A tyrosine on a helix of the target, a thioredoxin family protein from Bacteroidota, was the most distinctive residue of this site. The starting nanobody met it with both CDR1 and CDR3, while CDR2 and the framework paired backbone to backbone with nearby target loops.

Target sequence: MVAASSSLVLVDFGSRYCGACKKLIPVLDSLKANSAFTPKVISIEVYDNTNLAKELKVNVLPTLVLYKDGKEVWKKQGFSSTAQVIAQTELAKNGLAANNK

Starting nanobody: QVQLQESGGGLVQPGGSLRLSCAASGDTSSIYLMGWYRQSPGKQRELVATIDSDGNALHVYSVKGRFTISRENAKNAWYLQMNSLKPEDTGVYYCHARLLSGGESWGQGTQVTVSS

Structure prediction before any mutation:
């Protein structure tokens, strides 16, 4: 059995000036500490990256985006729980694994 | 140096609308990011919306669909249209500018009160 590897990246578009964005910090910290959670986690301070937010079609804070192999597979505006992020990650993994078998 | 002046605050009933205006003067060609922040009683000043020199706007989730930031380049002004106002929107609203020189400028604030 050889499963194809895929690149999963979770991007947090937020700002240190955004109150609701701060509520995601413990969620993201919990995911990063979870050894079973495989996506790389990137946090972007949108205040300093407005052109990038436009290019990635992010216009609401906070926004979480999950990318698989560079393609958006899930986007959520507002708060997300650790459980919600984990569930979406598992859905993304299963889609690629089913396709590559 | 850049000076900012807000206007358009006031008292409104829940569900009402207000439009805030920010007028900039001085070295306005140095402004590259414009914004609105608010400070509710007992809380820290927090971001509400920003718009850059190309017109790309960002809003915080709590105001999505209700507030719209916009700009008018010819007048060195930007606006916050606030619809469907709620009591939790009560606070002092500040316009804000980031400058190419690396500094920033703040208005003195305008009070918005949403109450029956």
């Amino acid at each position: 059995m050889v499963a194809a590897s895929s690149s999963l990246v979770l991007v947090d578009f937020g700002s240190r000036y955004c109150g609701a964005c701060k509520k995601l910090i413990p969620v993201l910290d919990s995911l990063k500490a979870n050894s079973a959670f495989t996506p790389k986690v990137i946090s972007i301070e949108v205040y300093d990256n407005t052109n990038l937010a436009k290019e990635l079609k992010v216009n609401v804070l906070p926004t979480l985006v999950l990318y698989k192999d560079g393609k958006e597979v899930w986007k959520k505006q507002g708060f997300s729980s650790t459980a919600q992020v984990i569930a979406q990650t598992e859905l993304a993994k299963n889609g690629l694994a089913a396709n590559n078998k | 140096q850049v000076q900012l002046q807000e206007s358009g605050g006031g008292l409104v009933q829940p569900g009402g609308s207000l439009r805030l205006s920010c007028a900039a003067s001085g070295d306005t060609s140095s402004i590259y990011l414009m914004g609105w922040y608010r400070q509710s009683p007992g809380k820290q000043r927090e971001l509400v919306a920003t718009i850059d020199s190309d017109g790309n706007a960002l809003h915080v989730y709590s105001v999505k669909g209700r507030f719209t930031i916009s700009r008018e380049n010819a007048k060195n002004a930007w606006y916050l249209q606030m619809n469907s106002l709620k009591p939790e929107d009560t606070g002092v609203y500040y316009c804000h500018a980031r400058l190419l020189s690396g500094g920033e400028s703040w208005g003195q604030g305008t009070q918005v009160t949403v109450s029956s």

All structures and all effects of substitutions were predicted computationally, not measured. Residues are numbered sequentially along each chain, not by an antibody scheme. Every substitution was made in the binder, and each round was compared with the parent sequence, the best design up to that point.

## Round 1: Asp52Phe + Asn56Ser + Ala57Tyr

In CDR2, Asp52 grazed target Thr50, Asn56 rested on target Lys54, and Ala57 just reached target Asn59. Predicted binding improved, and the variant became the parent sequence. Phe52 packed against target Thr50, while Ser56 and Tyr57 made much the same contacts as their predecessors. The phenyl ring may have covered the helix better, although no substitution could be credited individually.

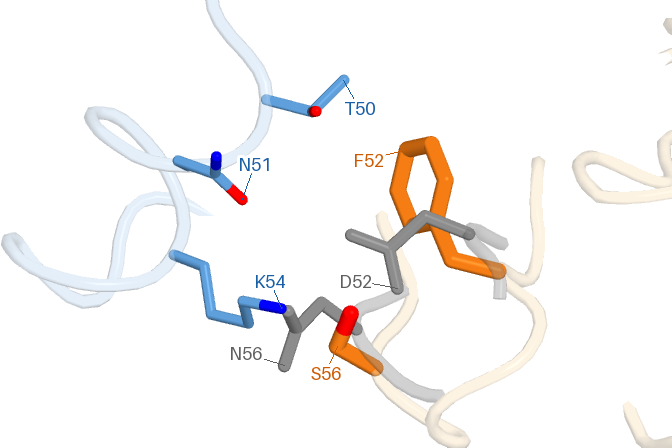
Asn56Ser and Asp52Phe, with old side chains in gray, new ones in orange, and target Thr50, Asn51 and Lys54 in blue. Throughout, dashed lines are the polar contacts of just the one model drawn; the description keeps to bonds found in a majority of the models.

## Round 2: Asp54Leu + Leu58Phe + Arg98Ile

In CDR2, Asp54 formed a salt bridge with target Lys54, and Leu58 lay against target Tyr47, Asn59 and Leu61. Arg98, in CDR3, hydrogen-bonded to target Tyr17 and leaned on target Tyr47. Predicted affinity fell sharply. The model could not place the binder reliably, so the cause could not be traced to particular contacts.

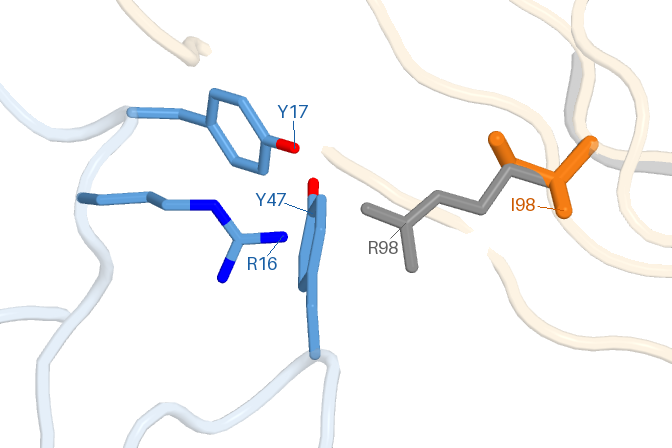
Arg98Ile, laid onto the parent's pose, with target Arg16, Tyr17 and Tyr47.

## Round 3: Thr50Phe + Ser56Gly + Arg98Ser

Binder Thr50, in CDR2, packed against and hydrogen-bonded to target Tyr47. Ser56 touched target Lys54, and Arg98 spanned target Tyr17 and Tyr47. By the model, this variant was far less likely to bind. No dependable complex emerged, perhaps because two partners of target Tyr47 changed together.

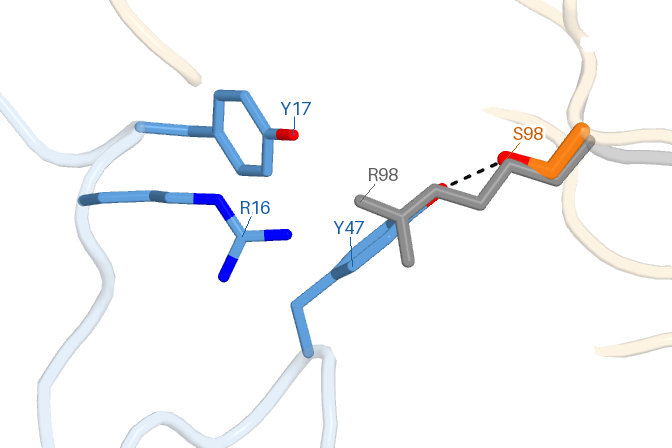
Arg98Ser beside target Arg16, Tyr17 and Tyr47.

## Round 4: Asp54Asn

This substitution neutralized Asp54, the salt-bridge partner of target Lys54. Predicted binding was essentially unchanged, and the parent sequence stayed. Asn54 hydrogen-bonded to target Asn51, to the backbone of target Thr50 and, through a backbone group, to target Lys54. These bonds plausibly offset the lost charge pair.

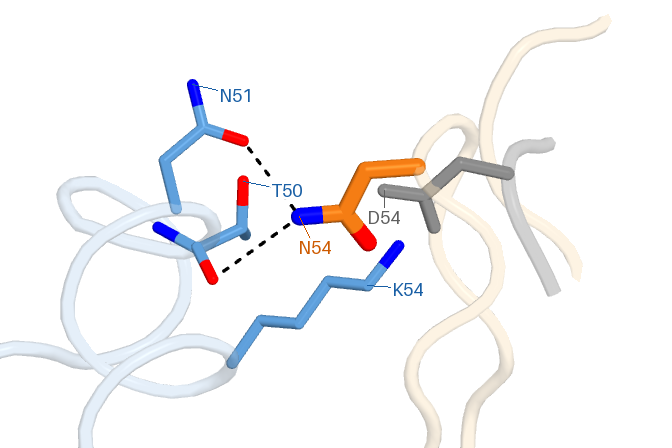
Asp54Asn, with the old binder laid onto the new pose, near target Thr50, Asn51 and Lys54.

## Round 5: Arg98Tyr

Arg98 contacted target Tyr17 and Tyr47 but sat near the like charge of target Arg16. With tyrosine there, the modelled interaction became much weaker. Tyr98 kept both the hydrogen bond to Tyr17 and the packing on Tyr47. Binder Gln44 lost a hydrogen bond to target Lys22, but the contacts did not explain so large a drop.

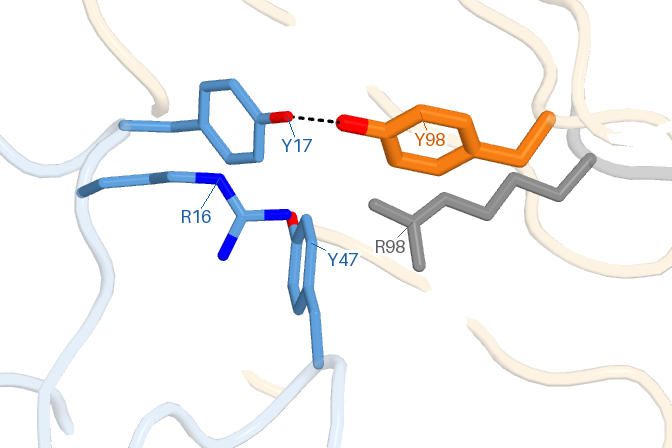
Arg98Tyr with target Arg16, Tyr17 and Tyr47.

## Round 6: Thr50Leu + Asp54Glu + Ser56Ala

Binder Thr50 bonded to target Tyr47, while Asp54 and Ser56 both met target Lys54. Together, the substitutions were predicted to diminish binding. Glu54 preserved the salt bridge and Ala56 the packing, but Leu50 hardly reached Tyr47. Loss of the threonine hydroxyl was therefore a likely contributor.

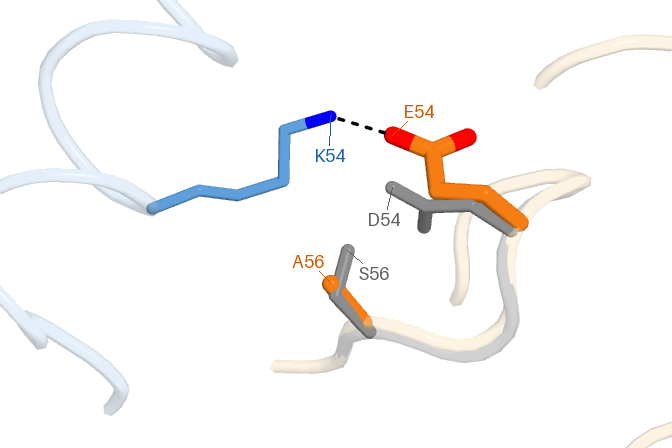
Asp54Glu and Ser56Ala next to target Lys54.

## Round 7: Leu58Phe

Leu58, which lay against target Tyr47, Asn59 and Leu61, was now replaced alone. Predicted affinity rose, and Phe58 entered the parent sequence. Its ring contacted target Val46, Ala53, Val58, Asn59 and Leu61, probably filling this mostly nonpolar patch between helix and loop better than leucine had. The drop in round 2 thus seemed to depend on the accompanying substitutions.

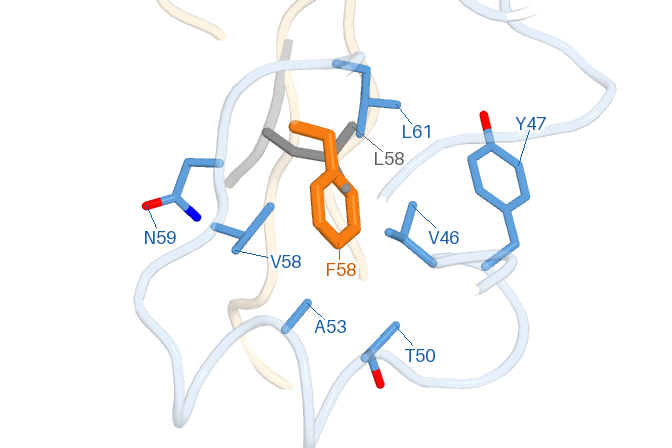
Leu58Phe among target Val46, Tyr47, Thr50, Ala53, Val58, Asn59 and Leu61.

## Round 8: Arg98Val

In the new parent sequence, Arg98 packed against and hydrogen-bonded to target Tyr17, still near target Arg16. Valine reduced predicted binding. It made no consistent contact with the target, presumably being too short, and any relief from charge repulsion did not compensate.

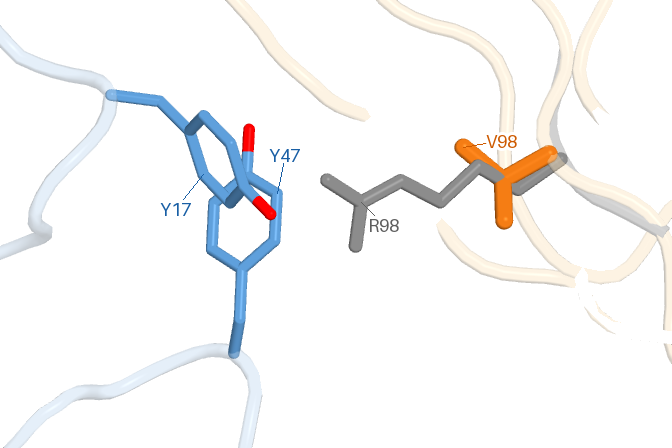
Arg98Val with target Tyr17 and Tyr47.

## Round 9: Asp54Ile + Phe58His + Arg98Met

Asp54 hydrogen-bonded to target Thr50 and Lys54, Phe58 occupied the nonpolar patch, and Arg98 held target Tyr17. The model rated binding far less likely and found no convincing arrangement of the pair. Putting a nonpolar residue at polar position 54, and the reverse at 58, may have contributed.

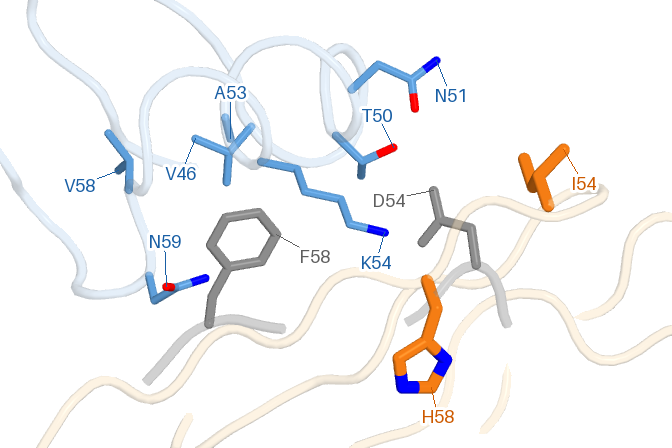
Phe58His and Asp54Ile, laid onto the parent's pose, near target Val46, Thr50, Ala53, Lys54 and Val58.

## Round 10: Phe52Asp + Tyr57Ala + Arg98Tyr

Phe52, on target Tyr47 and Thr50, and Tyr57, on target Asn59, reverted to their starting residues, while tyrosine replaced Arg98 beside target Tyr17. A steep fall in predicted affinity followed, leaving the binder's position uncertain. Arg98Tyr alone had already been very costly, so the effect of the reversions could not be separated.

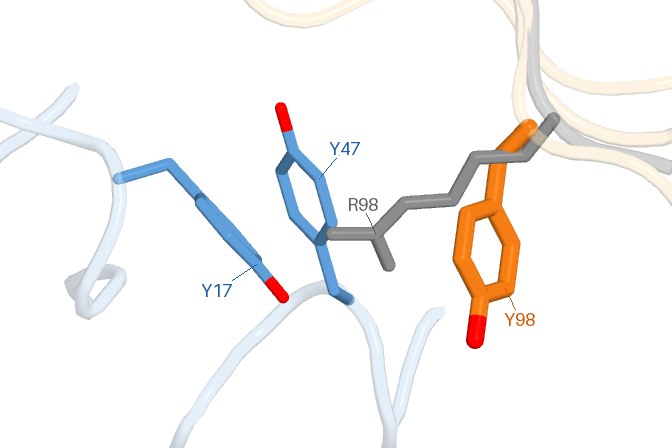
Arg98Tyr, laid onto the parent's pose, with target Tyr17 and Tyr47.

## Round 11: His59Asp

The backbone of His59, in CDR2, hydrogen-bonded to the backbones of target Asn59 and Leu61. Aspartate was predicted to diminish binding greatly, and no reliable complex formed. Backbone pairing can still depend on the side chain: aspartate favors extended conformations poorly and is costly to bury, and either property could have mattered.

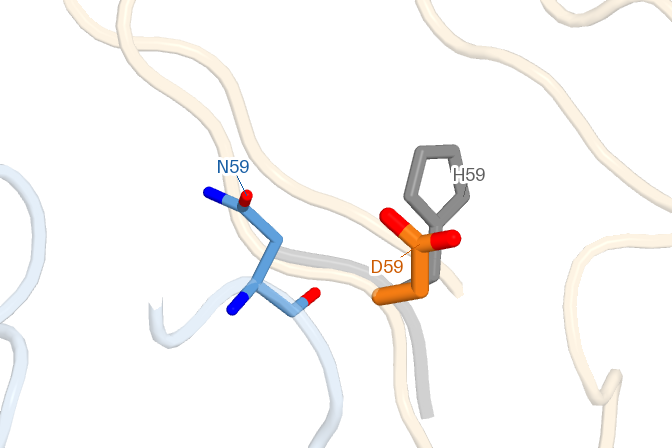
His59Asp, laid onto the parent's pose, beside target Asn59.

## Round 12: Asp54Gln + Ser56Met + Arg98Thr

Asp54 bonded to target Thr50 and Lys54, Ser56 rested on target Thr50, and Arg98 engaged target Tyr17. The modelled interaction weakened severely. The binder shifted, with Met56 against target Ala53 and Lys54, while Gln54 and Thr98 found no lasting partners. The new packing apparently could not replace the lost polar contacts.

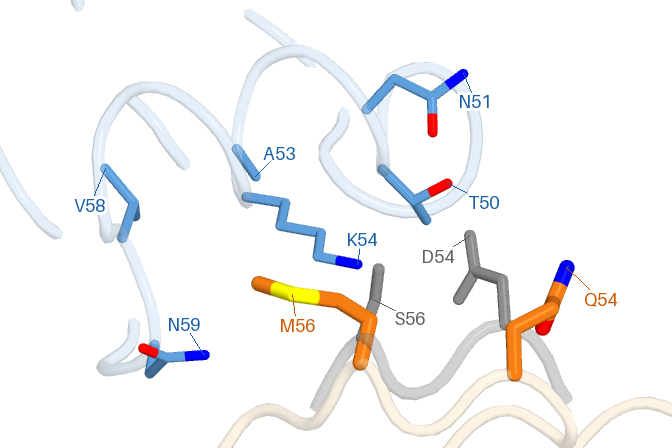
Ser56Met and Asp54Gln with target Thr50, Asn51, Ala53, Lys54, Val58 and Asn59.

## Round 13: Leu33Tyr + Phe52Asn + Tyr57Gln

Leu33, in CDR1, and Phe52 both touched target Tyr47, and Tyr57 lay along target Asn59. Predicted binding was greatly reduced. Without a trustworthy structure, the loss of two aromatic surfaces in CDR2 remained only a possible explanation.

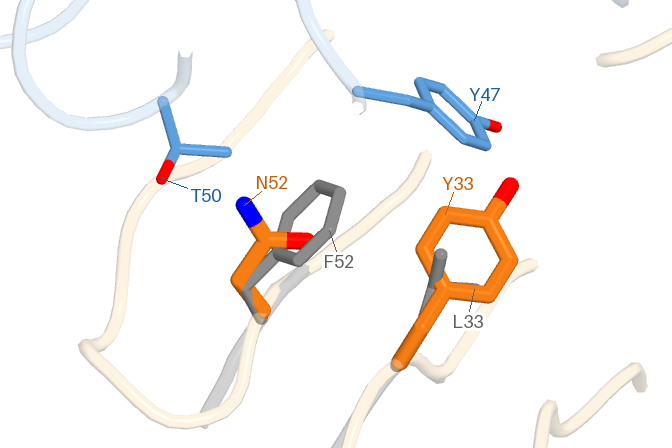
Leu33Tyr and Phe52Asn, laid onto the parent's pose, with target Tyr47 and Thr50.

## Round 14: Leu33Trp

Leu33, against target Tyr47, gave way to a much larger ring. Predicted affinity held about level, and the substitution was not kept. Trp33 reached both target Tyr17 and Tyr47, but binder Arg98 stopped packing against Tyr17, suggesting that one contact had been traded for another.

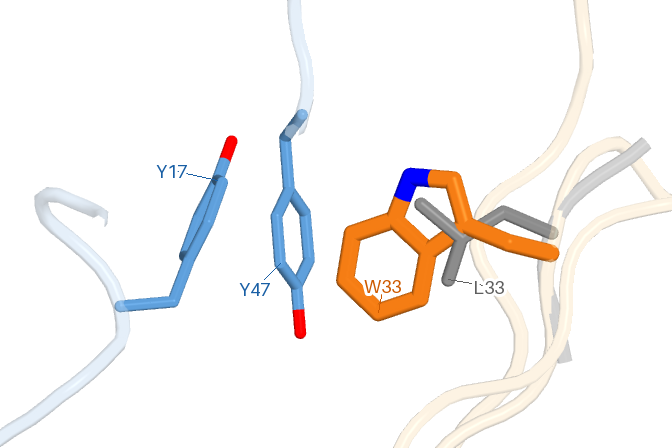
Leu33Trp beside target Tyr17 and Tyr47.

## Round 15: Asp54Val + Tyr57Arg + Phe58His

Asp54 bonded to the target helix, Tyr57 met target Asn59, and Phe58 covered the nonpolar patch. This combination was much less likely to bind, by the model, and had no well-defined placement. As in round 9, histidine at 58 came with a branched nonpolar residue at 54, so neither could be blamed alone.

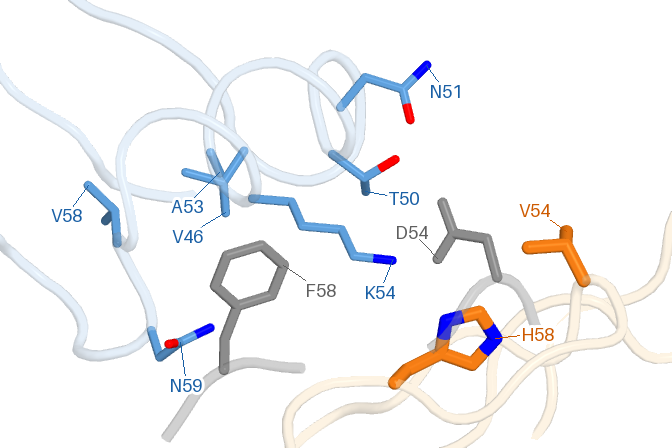
Phe58His and Asp54Val, laid onto the parent's pose, near target Val46, Thr50, Ala53, Lys54 and Val58.

## Round 16: Thr50Lys

Binder Thr50 sat against target Tyr47 and hydrogen-bonded to it. With lysine, predicted affinity plunged and the model could not settle on a complex. A long, charged side chain probably did not fit there. Together with round 6, this suggested a preference for a small hydrogen-bonding residue.

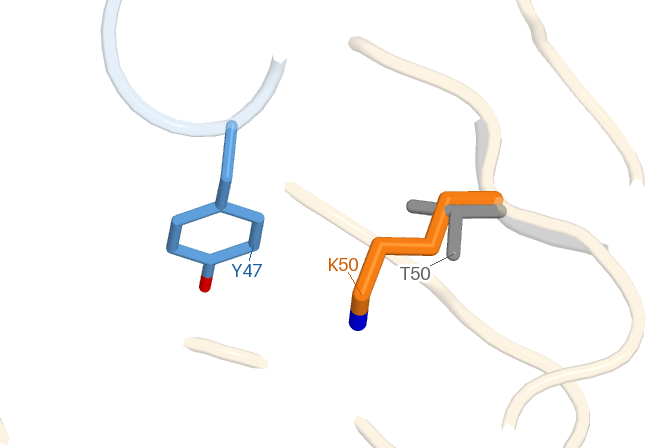
Thr50Lys next to target Tyr47.

## Round 17: Asp54Asn

The substitution from round 4 recurred with Phe58 in place. Here Asp54 hydrogen-bonded to target Thr50 and Lys54 but made no salt bridge. Asparagine was predicted to boost binding and joined the parent sequence. It kept those bonds and added one to target Asn51, while binder Ser56 gained one to the backbone of target Thr50. With no salt bridge left to sacrifice, the amide's bonding plausibly became a net gain.

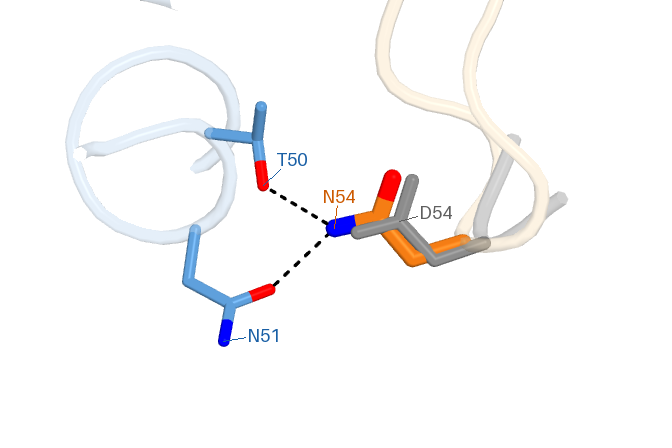
Asp54Asn with target Thr50 and Asn51.

## Round 18: Tyr57Lys

Tyr57 packed against target Asn59 and made a backbone hydrogen bond to it. The modelled interaction got weaker with lysine, which only brushed target Val58 and Asn59. The ring may have helped hold this stretch of CDR2 against the target loop.

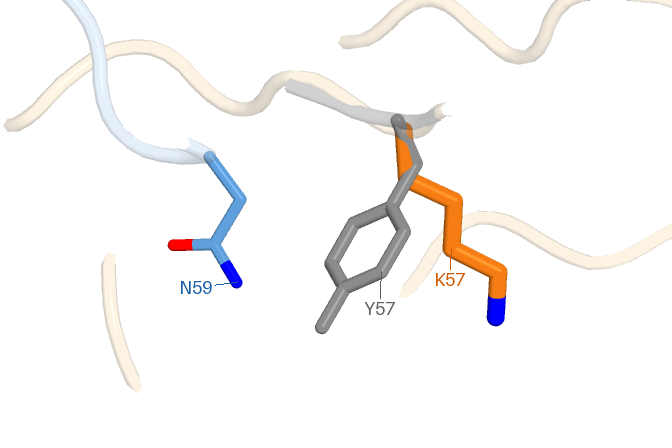
Tyr57Lys beside target Asn59.

## What the predictions favored

The best design came from round 17 and carried Asp52Phe + Asp54Asn + Asn56Ser + Ala57Tyr + Leu58Phe, all in CDR2. Its predicted binding was far better than that of the starting nanobody, and its interface was modelled with confidence.

Final nanobody: QVQLQESGGGLVQPGGSLRLSCAASGDTSSIYLMGWYRQSPGKQRELVATIFSNGSYFHVYSVKGRFTISRENAKNAWYLQMNSLKPEDTGVYYCHARLLSGGESWGQGTQVTVSS

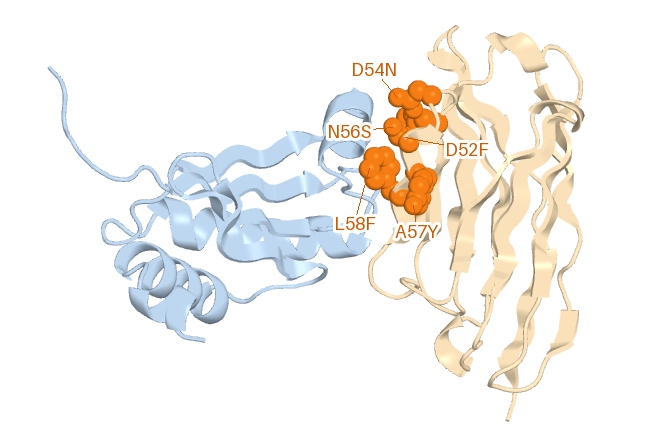
The final complex, with the target in pale blue, the binder in pale orange, and side chains that differ from the start as orange spheres.

The predictions favored a binder whose CDR2 carried most of the interface. They preferred phenylalanine at 58 for the nonpolar patch around target Val46, Ala53, Val58 and Leu61 and, alongside it, asparagine at 54 for the polar face of the helix. Tyrosine at 57 suited target Asn59. Phe52 and Ser56 fitted against target Thr50, though neither was tested alone. Around target Tyr47, the model favored keeping the small, polar Thr50 of the binder, and tryptophan offered no advantage over Leu33. Binder His59 and Tyr61 supplied backbone pairing with the target loop, while the untested framework residues Leu47 and Lys64 met target Tyr17 and Gln77, respectively.

The predictions argued against lysine at binder positions 50 and 57, aspartate at 59, and combinations with a nonpolar residue at 54 or histidine at 58. They also favored keeping Arg98 on target Tyr17: despite the nearby positive charge of target Arg16, every variant that replaced it had lower predicted affinity.